# Fitting a nanobody to a helical face of a LysR-type protein

A glutamine flanked by glutamates stood out from one helix of the target, a bacterial HTH lysR-type domain-containing protein. Its amide could both donate and accept hydrogen bonds, and beyond it lay a low, alanine-rich surface. All structures and binding outcomes described here were computed, not measured.

Target sequence: MEGLEIHCKVWLEREGKVVFGRGRLELLKGIQEYGSLAETARHLGMSYRAAWGRLKSSEDRLGLKLVEKVAGRGRGQRLNLTPLSQKLLQAFEELEQELTALLAARKARFDQHLDSLNNPIC

Starting nanobody: QVQLQESGGGLVQAGGSLRLSCAASGNISRMKTIGWYRQAPGKEREFVAAISASGIPFYADSVKGRFTISRDNAKNTVYLQMNSLKPEDTAVYYCASLIFRYWGQGTQVTVSS

Backbone model:
Amino acid sequence: MEGLEIHCKVWLEREGKVVFGRGRLELLKGIQEYGSLAETARHLGMSYRAAWGRLKSSEDRLGLKLVEKVAGRGRGQRLNLTPLSQKLLQAFEELEQELTALLAARKARFDQHLDSLNNPIC
Amino acid sequence: QVQLQESGGGLVQAGGSLRLSCAASGNISRMKTIGWYRQAPGKEREFVAAISASGIPFYADSVKGRFTISRDNAKNTVYLQMNSLKPEDTAVYYCASLIFRYWGQGTQVTVSS
Repeated sequence: MEGLEIHCKVWLEREGKVVFGRGRLELLKGIQEYGSLAETARHLGMSYRAAWGRLKSSEDRLGLKLVEKVAGRGRGQRLNLTPLSQKLLQAFEELEQELTALLAARKARFDQHLDSLNNPIC
Repeated sequence: QVQLQESGGGLVQAGGSLRLSCAASGNISRMKTIGWYRQAPGKEREFVAAISASGIPFYADSVKGRFTISRDNAKNTVYLQMNSLKPEDTAVYYCASLIFRYWGQGTQVTVSS
């Protein structure tokens, strides 16, 4: 099937509840870049309350802190990723990248099945 | 921000070998899984091989056993060793960053019978 692309979604669950996935990954990456949940939420097109709720739910379900407040340059506090969340972010990105490569490698096999559907007499 | 530069293409007889290189430059902290695609005239671009940051390789079925992908993280370079080349391997080969959907200018590989 020409022009089709295979994509996947992957997430982590604990006891049937989502604890981490692409959306939370984007929150952590934004916090790492901007040091601010409010700025991150703005860039992702979501309310501060929604962003906070997602981050908090992940922390509660993991039983671990994902961000920490630290003294920043100038005025106010900065948010940083905890060492655990840095490792989680890296591991999850690598998983996503390897899944993407696997799907690309298997595309031809998948297309052979769809070619049979396009030729039902065969 | 990131540039991928392919090299190593050329003309080779069937049964011969070539080694392609993909050098990454710019902000390379964002490069993790690098792969190769190829496109022959009038055909869709197709996946050839990819290698993860940790060195796990992935191959299209059409090249397994003939092509080997490897990486040198110190040089930020990915290599594609192409052995037992066939005329059907003739294409422009593109180095690509799969997650960022970014690729280079391509290098021509021509396999004559």

Residues are numbered sequentially along each chain, without an antibody numbering scheme. At the start, the binder's CDR1 and CDR3 loops met that glutamine, target Q97, while CDR2 lay against target E94, E98, A101 and L102. In the binder's framework, F47 covered target A104 and A105, and D61 formed a salt bridge with target R109. Each step edited the working design, meaning the best binder so far.

## 1. T33N

Binder T33, in CDR1, hydrogen-bonded to target Q97 through both backbone and side chain. Given T33N, the variant was expected to fall short of the working design in binding. It had no reliable pose from which to read new contacts. Asparagine is polar like threonine but lacks its methyl group and branched shape, so the capacity to hydrogen-bond was probably not enough here.

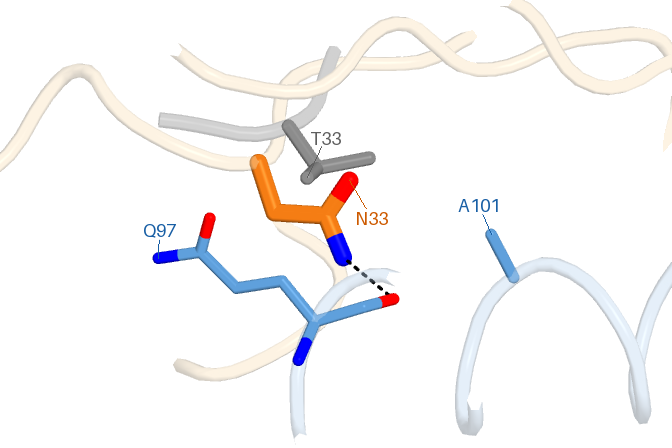
T33N beside target Q97 and A101, with the old side chain gray, the new one orange and target residues blue. Each close-up shows one of several predicted models, with close polar atoms joined by dashes; the discussion ignores those that don't recur across predictions.

## 2. S52D, S54G and F58L

In CDR2, binder S52 hydrogen-bonded to target E98, S54 did so to target E94, and F58 rested on target E98, A101 and L102. Against the working design, predicted binding with S52D, S54G and F58L was weaker. The variant could not be placed with confidence. Aspartate may have been repelled by the glutamates, though the lost hydroxyl at 54 or ring at 58 could also have been responsible.

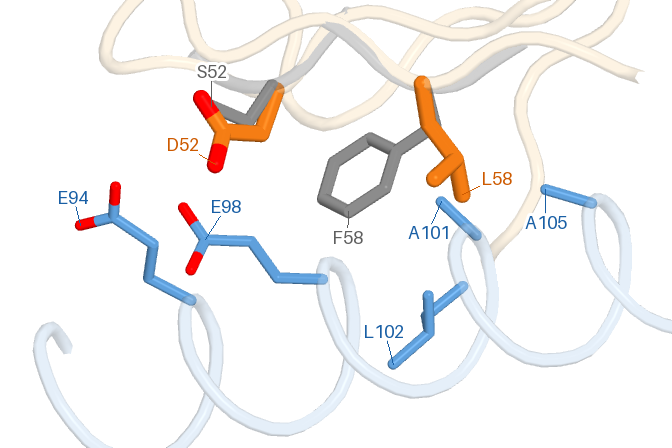
F58L and S52D laid onto the earlier design's pose, near target E94, E98, A101 and L102.

## 3. T33S

T33S kept the hydroxyl of the threonine that bonded to target Q97 and removed its methyl group. When this edit was modeled, the complex was destabilized. No dependable pose emerged. As with asparagine, the result suggested that threonine's nonpolar bulk mattered, whether by filling space or by orienting the hydroxyl.

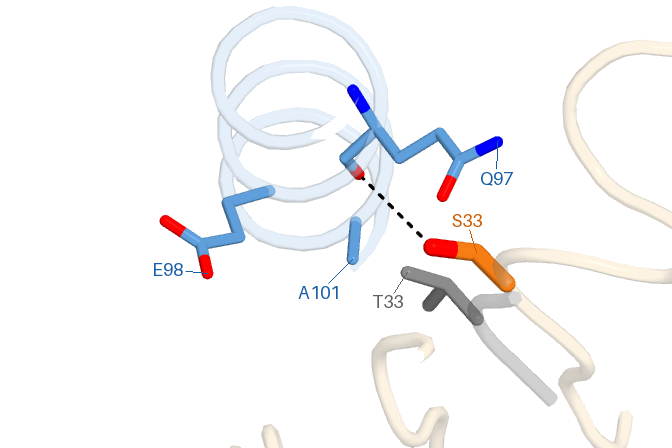
T33S beside target Q97, E98 and A101.

## 4. F58H

F58H put an imidazole in place of the phenyl ring lying on target E98, A101 and L102. The predicted outcome was a loss of binding. Its contacts remained uncertain, but histidine is smaller and more polar than phenylalanine, and was probably a poorer cover for this largely hydrocarbon patch.

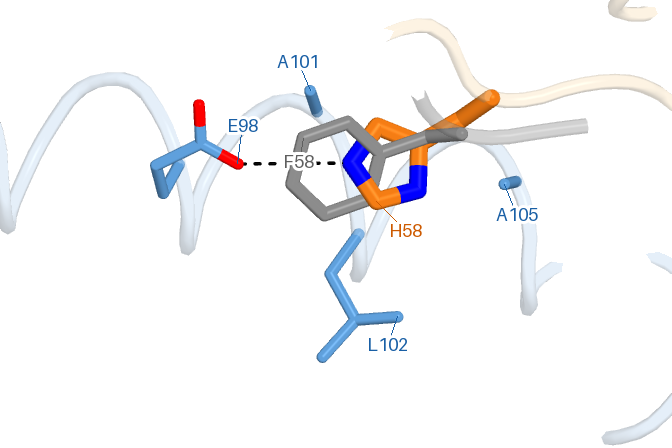
F58H with target E98, A101, L102 and A105.

## 5. K32G and S54R

Binder K32, in CDR1, leaned on target Q97, and binder S54 hydrogen-bonded to target E94. After K32G and S54R, computed affinity was essentially unchanged. Glycine only grazed Q97, while arginine formed a salt bridge with target E98, so a gain may have offset a loss. The starting sequence remained the working design.

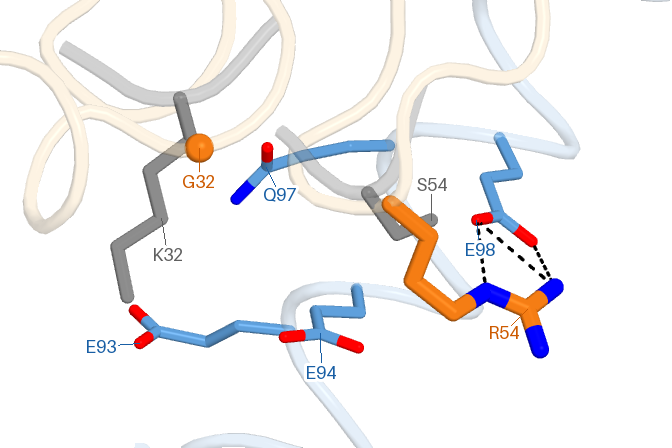
S54R and K32G with target E93, E94, Q97 and E98.

## 6. S52A, S54R and I56L

These CDR2 edits replaced the serines bonded to target E98 and E94, along with an isoleucine that scarcely reached E98. Given S52A, S54R and I56L, the variant was expected to bind less well than the working design. No convincing pose was found. Since R54 had been tolerated in step 5, suspicion fell on the missing hydroxyl at 52 or the altered shape at 56, though neither was isolated.

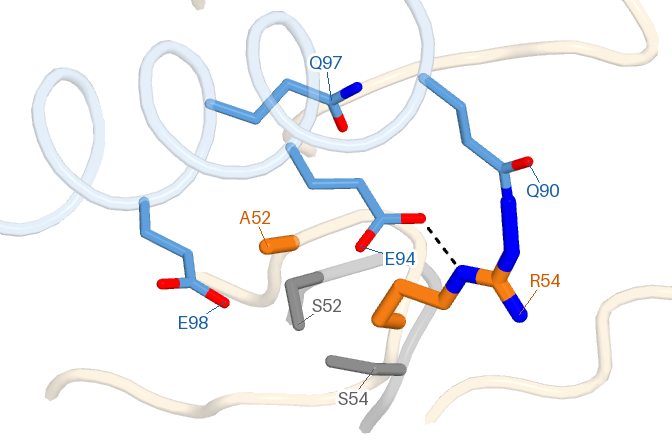
S54R and S52A with target Q90, E94, Q97 and E98.

## 7. Y59D

Y59D replaced a CDR2 tyrosine that only brushed target A105. In predicted binding, variant and working design were equivalent. Aspartate made glancing contact with target A105 and R106, and binder K64 no longer sat near the like charge of target R109. The position seemed too peripheral to matter much, and the edit was not kept.

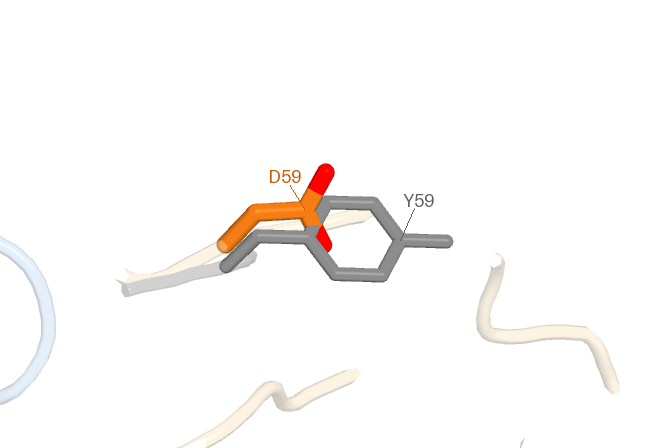
Y59D, with no target residue close enough to be drawn.

## 8. A50W

Binder A50, in CDR2, lay just within reach of target A101. When A50W was modeled, the complex became less stable. The variant had no well-defined pose. Alanine's light contact need not have meant spare room, and the large indole probably could not fit between the nanobody and the helix.

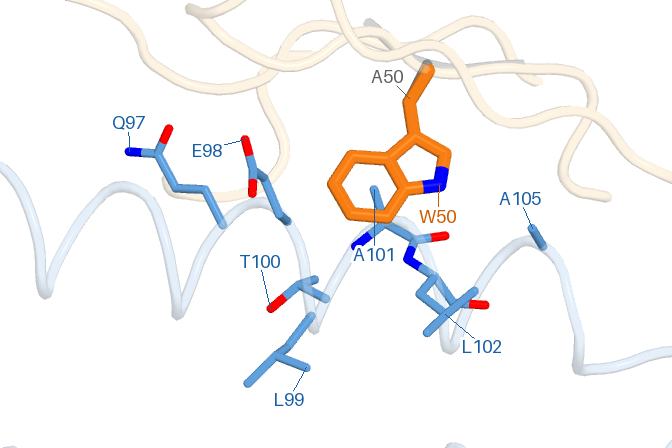
A50W laid onto the earlier design's pose, against target Q97 through L102 and A105.

## 9. S52T

S52T added a methyl group to the serine that touched and hydrogen-bonded to target E98. The predicted outcome was a gain in binding, and the variant became the working design.

Threonine nestled against both target Q97 and E98, without the old hydrogen bond. A backbone hydrogen bond to Q97 appeared at binder A53 as the one at T33 disappeared. Binder I56 also settled on target E98, and binder R101 paired with target E5. The branched side chain probably improved the fit enough to reseat the loops.

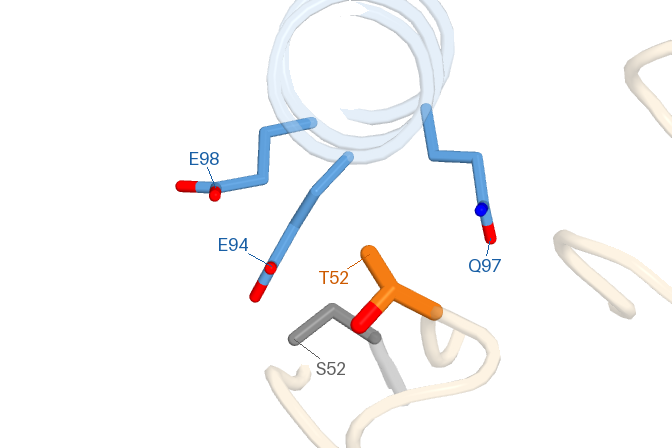
S52T with target E94, Q97 and E98.

## 10. T33Q, A50L and Y59R

Binder T33 still hydrogen-bonded to target Q97, while A50 skimmed target A101 and Y59 skimmed target A105 and R106. After T33Q, A50L and Y59R, computed affinity was sharply reduced, and no pose could be trusted. A polar amide at 33 and extra bulk at 50 each echoed an earlier loss, and arginine may have been repelled by R106. Their shares could not be separated.

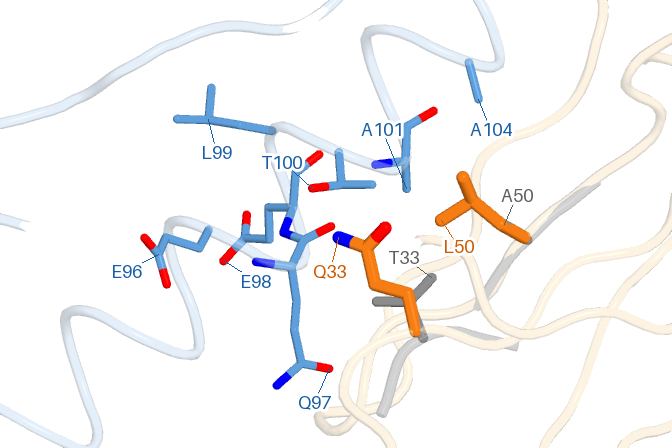
T33Q and A50L laid onto the earlier design's pose, along target E96 through A101 and A104.

## 11. T33L, A53S and F100Y

Binder T33 and the backbone of A53 both hydrogen-bonded to target Q97, whereas F100, in CDR3, had no lasting target contact. Given T33L, A53S and F100Y, the variant was expected to far surpass the working design in binding. All three edits were carried forward.

Leucine spread across target Q97, T100 and A101. Serine kept the backbone bond to Q97 and added its own, tyrosine hydrogen-bonded to target K29, and binder T52 gained a bond to target E94. A preference for nonpolar packing at 33 would fit the earlier losses there, but the new hydroxyls may have contributed as much.

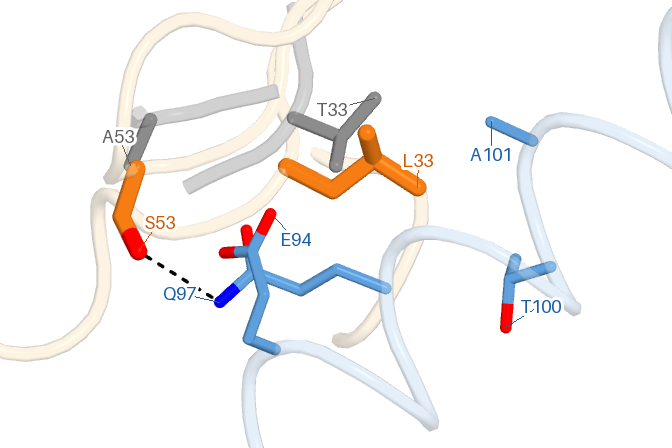
T33L and A53S with target E94, Q97, T100 and A101.

## 12. S53R

S53R replaced the serine that held target Q97 by both backbone and side chain. Compared with the working design, predicted binding was about the same, and serine stayed. Arginine preserved the backbone bond, but the side-chain bond disappeared, as did the packing of binder K32 on Q97. The hydroxyl at 53 therefore seemed dispensable.

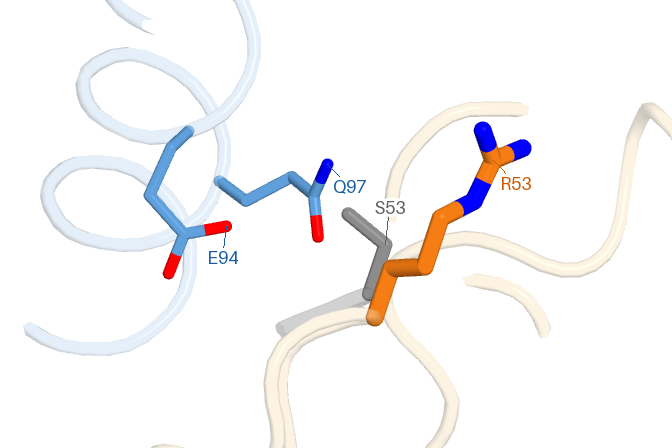
S53R beside target E94 and Q97.

## 13. L33H and I99N

Binder L33 covered target Q97, T100 and A101, and binder I99, in CDR3, also pressed on Q97 and T100. When L33H and I99N were modeled, the complex was severely destabilized. No credible pose remained. Both edits put polar groups where aliphatic ones had packed, and burying them probably cost more than they returned, although either could have dominated.

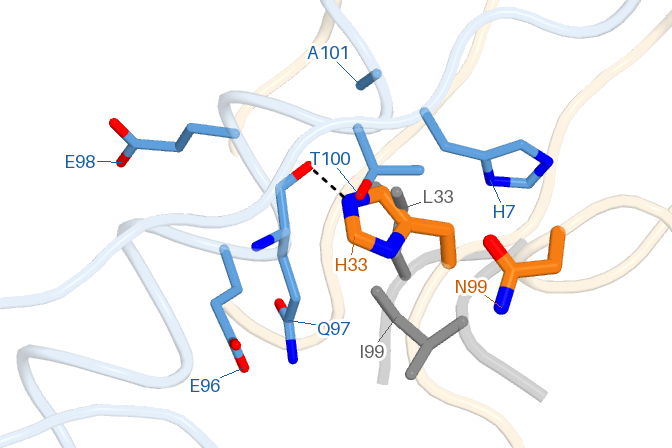
L33H and I99N with target H7, E96, Q97, T100 and A101.

## 14. K32D

K32D reversed the charge of a lysine that, in the working design, formed a salt bridge with target E93 and lay against target Q97. The predicted outcome was no real change in binding, and the edit was set aside.

Aspartate hardly reached Q97, but binder R30 now paired with target E26 and rested on target K29 despite their like charges. Meanwhile binder T52 and S54 lost their bonds to target E94, and I56 left target E98. New CDR1 contacts apparently balanced these losses.

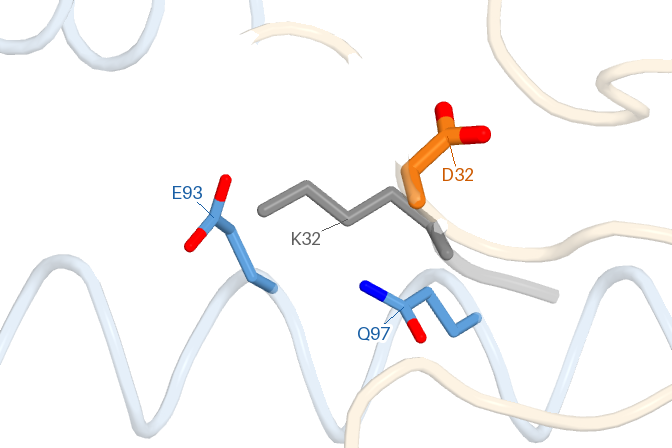
K32D with target E93 and Q97.

## 15. S54R and R101G

Binder S54 hydrogen-bonded to target E94, and R101, in CDR3, formed a salt bridge with target E5. After S54R and R101G, computed affinity stayed level, so neither edit was kept. R54 lay along E94 and formed a salt bridge with it, while glycine made no steady contact. Binder T52 lost its bond to E94, and I56 its packing on target E98. One ion pair may have stood in for the other.

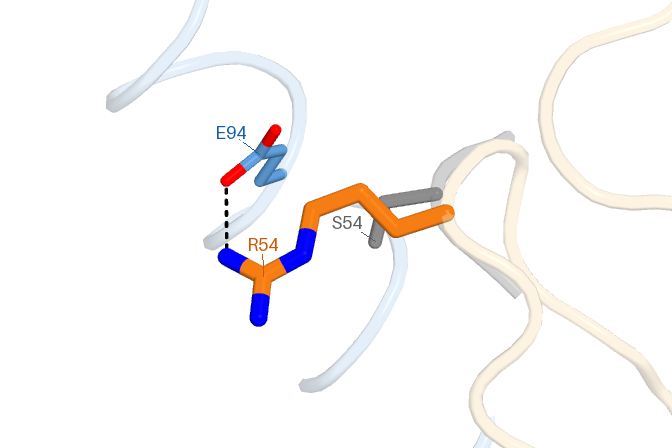
S54R beside target E94.

## 16. K32G and S54R

The edits of step 5 returned in a changed setting, with binder K32 engaging target E93 and Q97, and S54 bonded to target E94. Against the working design, predicted binding with K32G and S54R was stronger, and both were adopted.

Glycine made little contact with Q97, and arginine rested against E94. Binder R30 reached target E26 and K29 and I56 left target E98, as in step 14, but this time T52 kept its bond to E94. Removing the lysine may have let CDR1 shift while CDR2 held its grip. The benefit evidently depended on the edits adopted since step 5.

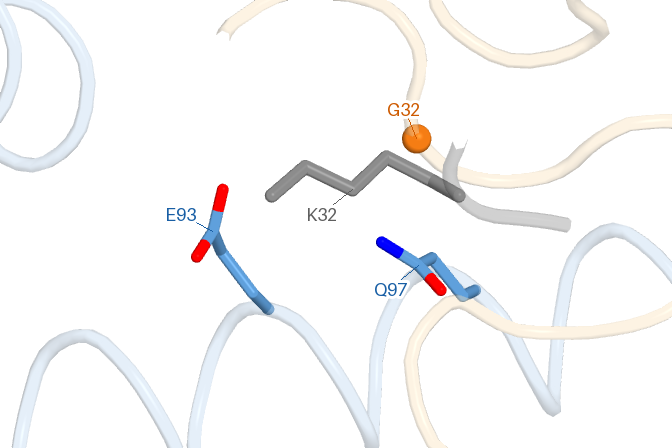
K32G with target E93 and Q97.

## 17. R30Y, G32S and I99V

Binder R30 formed salt bridges with target E26 and E33 and lay on target K29. Binder G32 grazed target Q97, and I99 fitted against target E96, Q97 and T100. Given R30Y, G32S and I99V, the variant was expected to fall short of the working design.

Neither tyrosine nor valine held a steady contact, and serine only brushed Q97. Binder R54 gained a salt bridge with target E94, but T52 lost its hold on that residue. The missing charge at 30 and the shorter reach at 99 were both plausible causes.

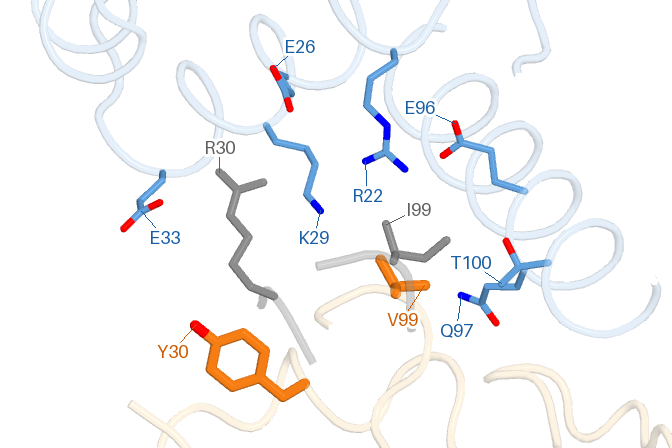
I99V and R30Y with target E26, K29, E33, E96, Q97 and T100.

## The final design and what the target favored

The best design came from step 16 and carried K32G, T33L, S52T, A53S, S54R and F100Y. It was predicted to bind far better than the start, with a confidently modeled interface in which binder Y100 now hydrogen-bonded to target E26, and binder R101 to target H7.

Final nanobody: QVQLQESGGGLVQAGGSLRLSCAASGNISRMGLIGWYRQAPGKEREFVAAITSRGIPFYADSVKGRFTISRDNAKNTVYLQMNSLKPEDTAVYYCASLIYRYWGQGTQVTVSS

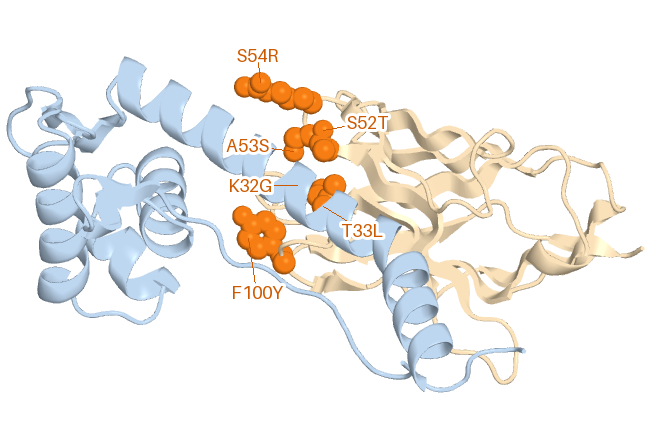
The final complex, with the target pale blue, the binder pale orange and side chains that differ from the start as orange spheres.

The predictions favored nonpolar packing around target Q97, T100 and A101, supplied by leucine at binder position 33, isoleucine at 99 and phenylalanine at 58. They favored threonine at 52, which touched target Q97 and E98 and bonded to E94, and was the only edit to improve the design alone. At the rim, binder R30 met target E26 and E33, while the unedited F47 and D61 kept their framework contacts. Binder positions 32, 53, 54 and 59 were more tolerant, with glycine at 32 and arginine at 54 helping as a pair in the later design.

The predictions argued against polar replacements at 33, histidine at 58 and bulk at 50. Less certainly, because those edits came in groups, they also disfavored aspartate or alanine at 52, a shorter or polar side chain at 99, and giving up the positive charge at 30.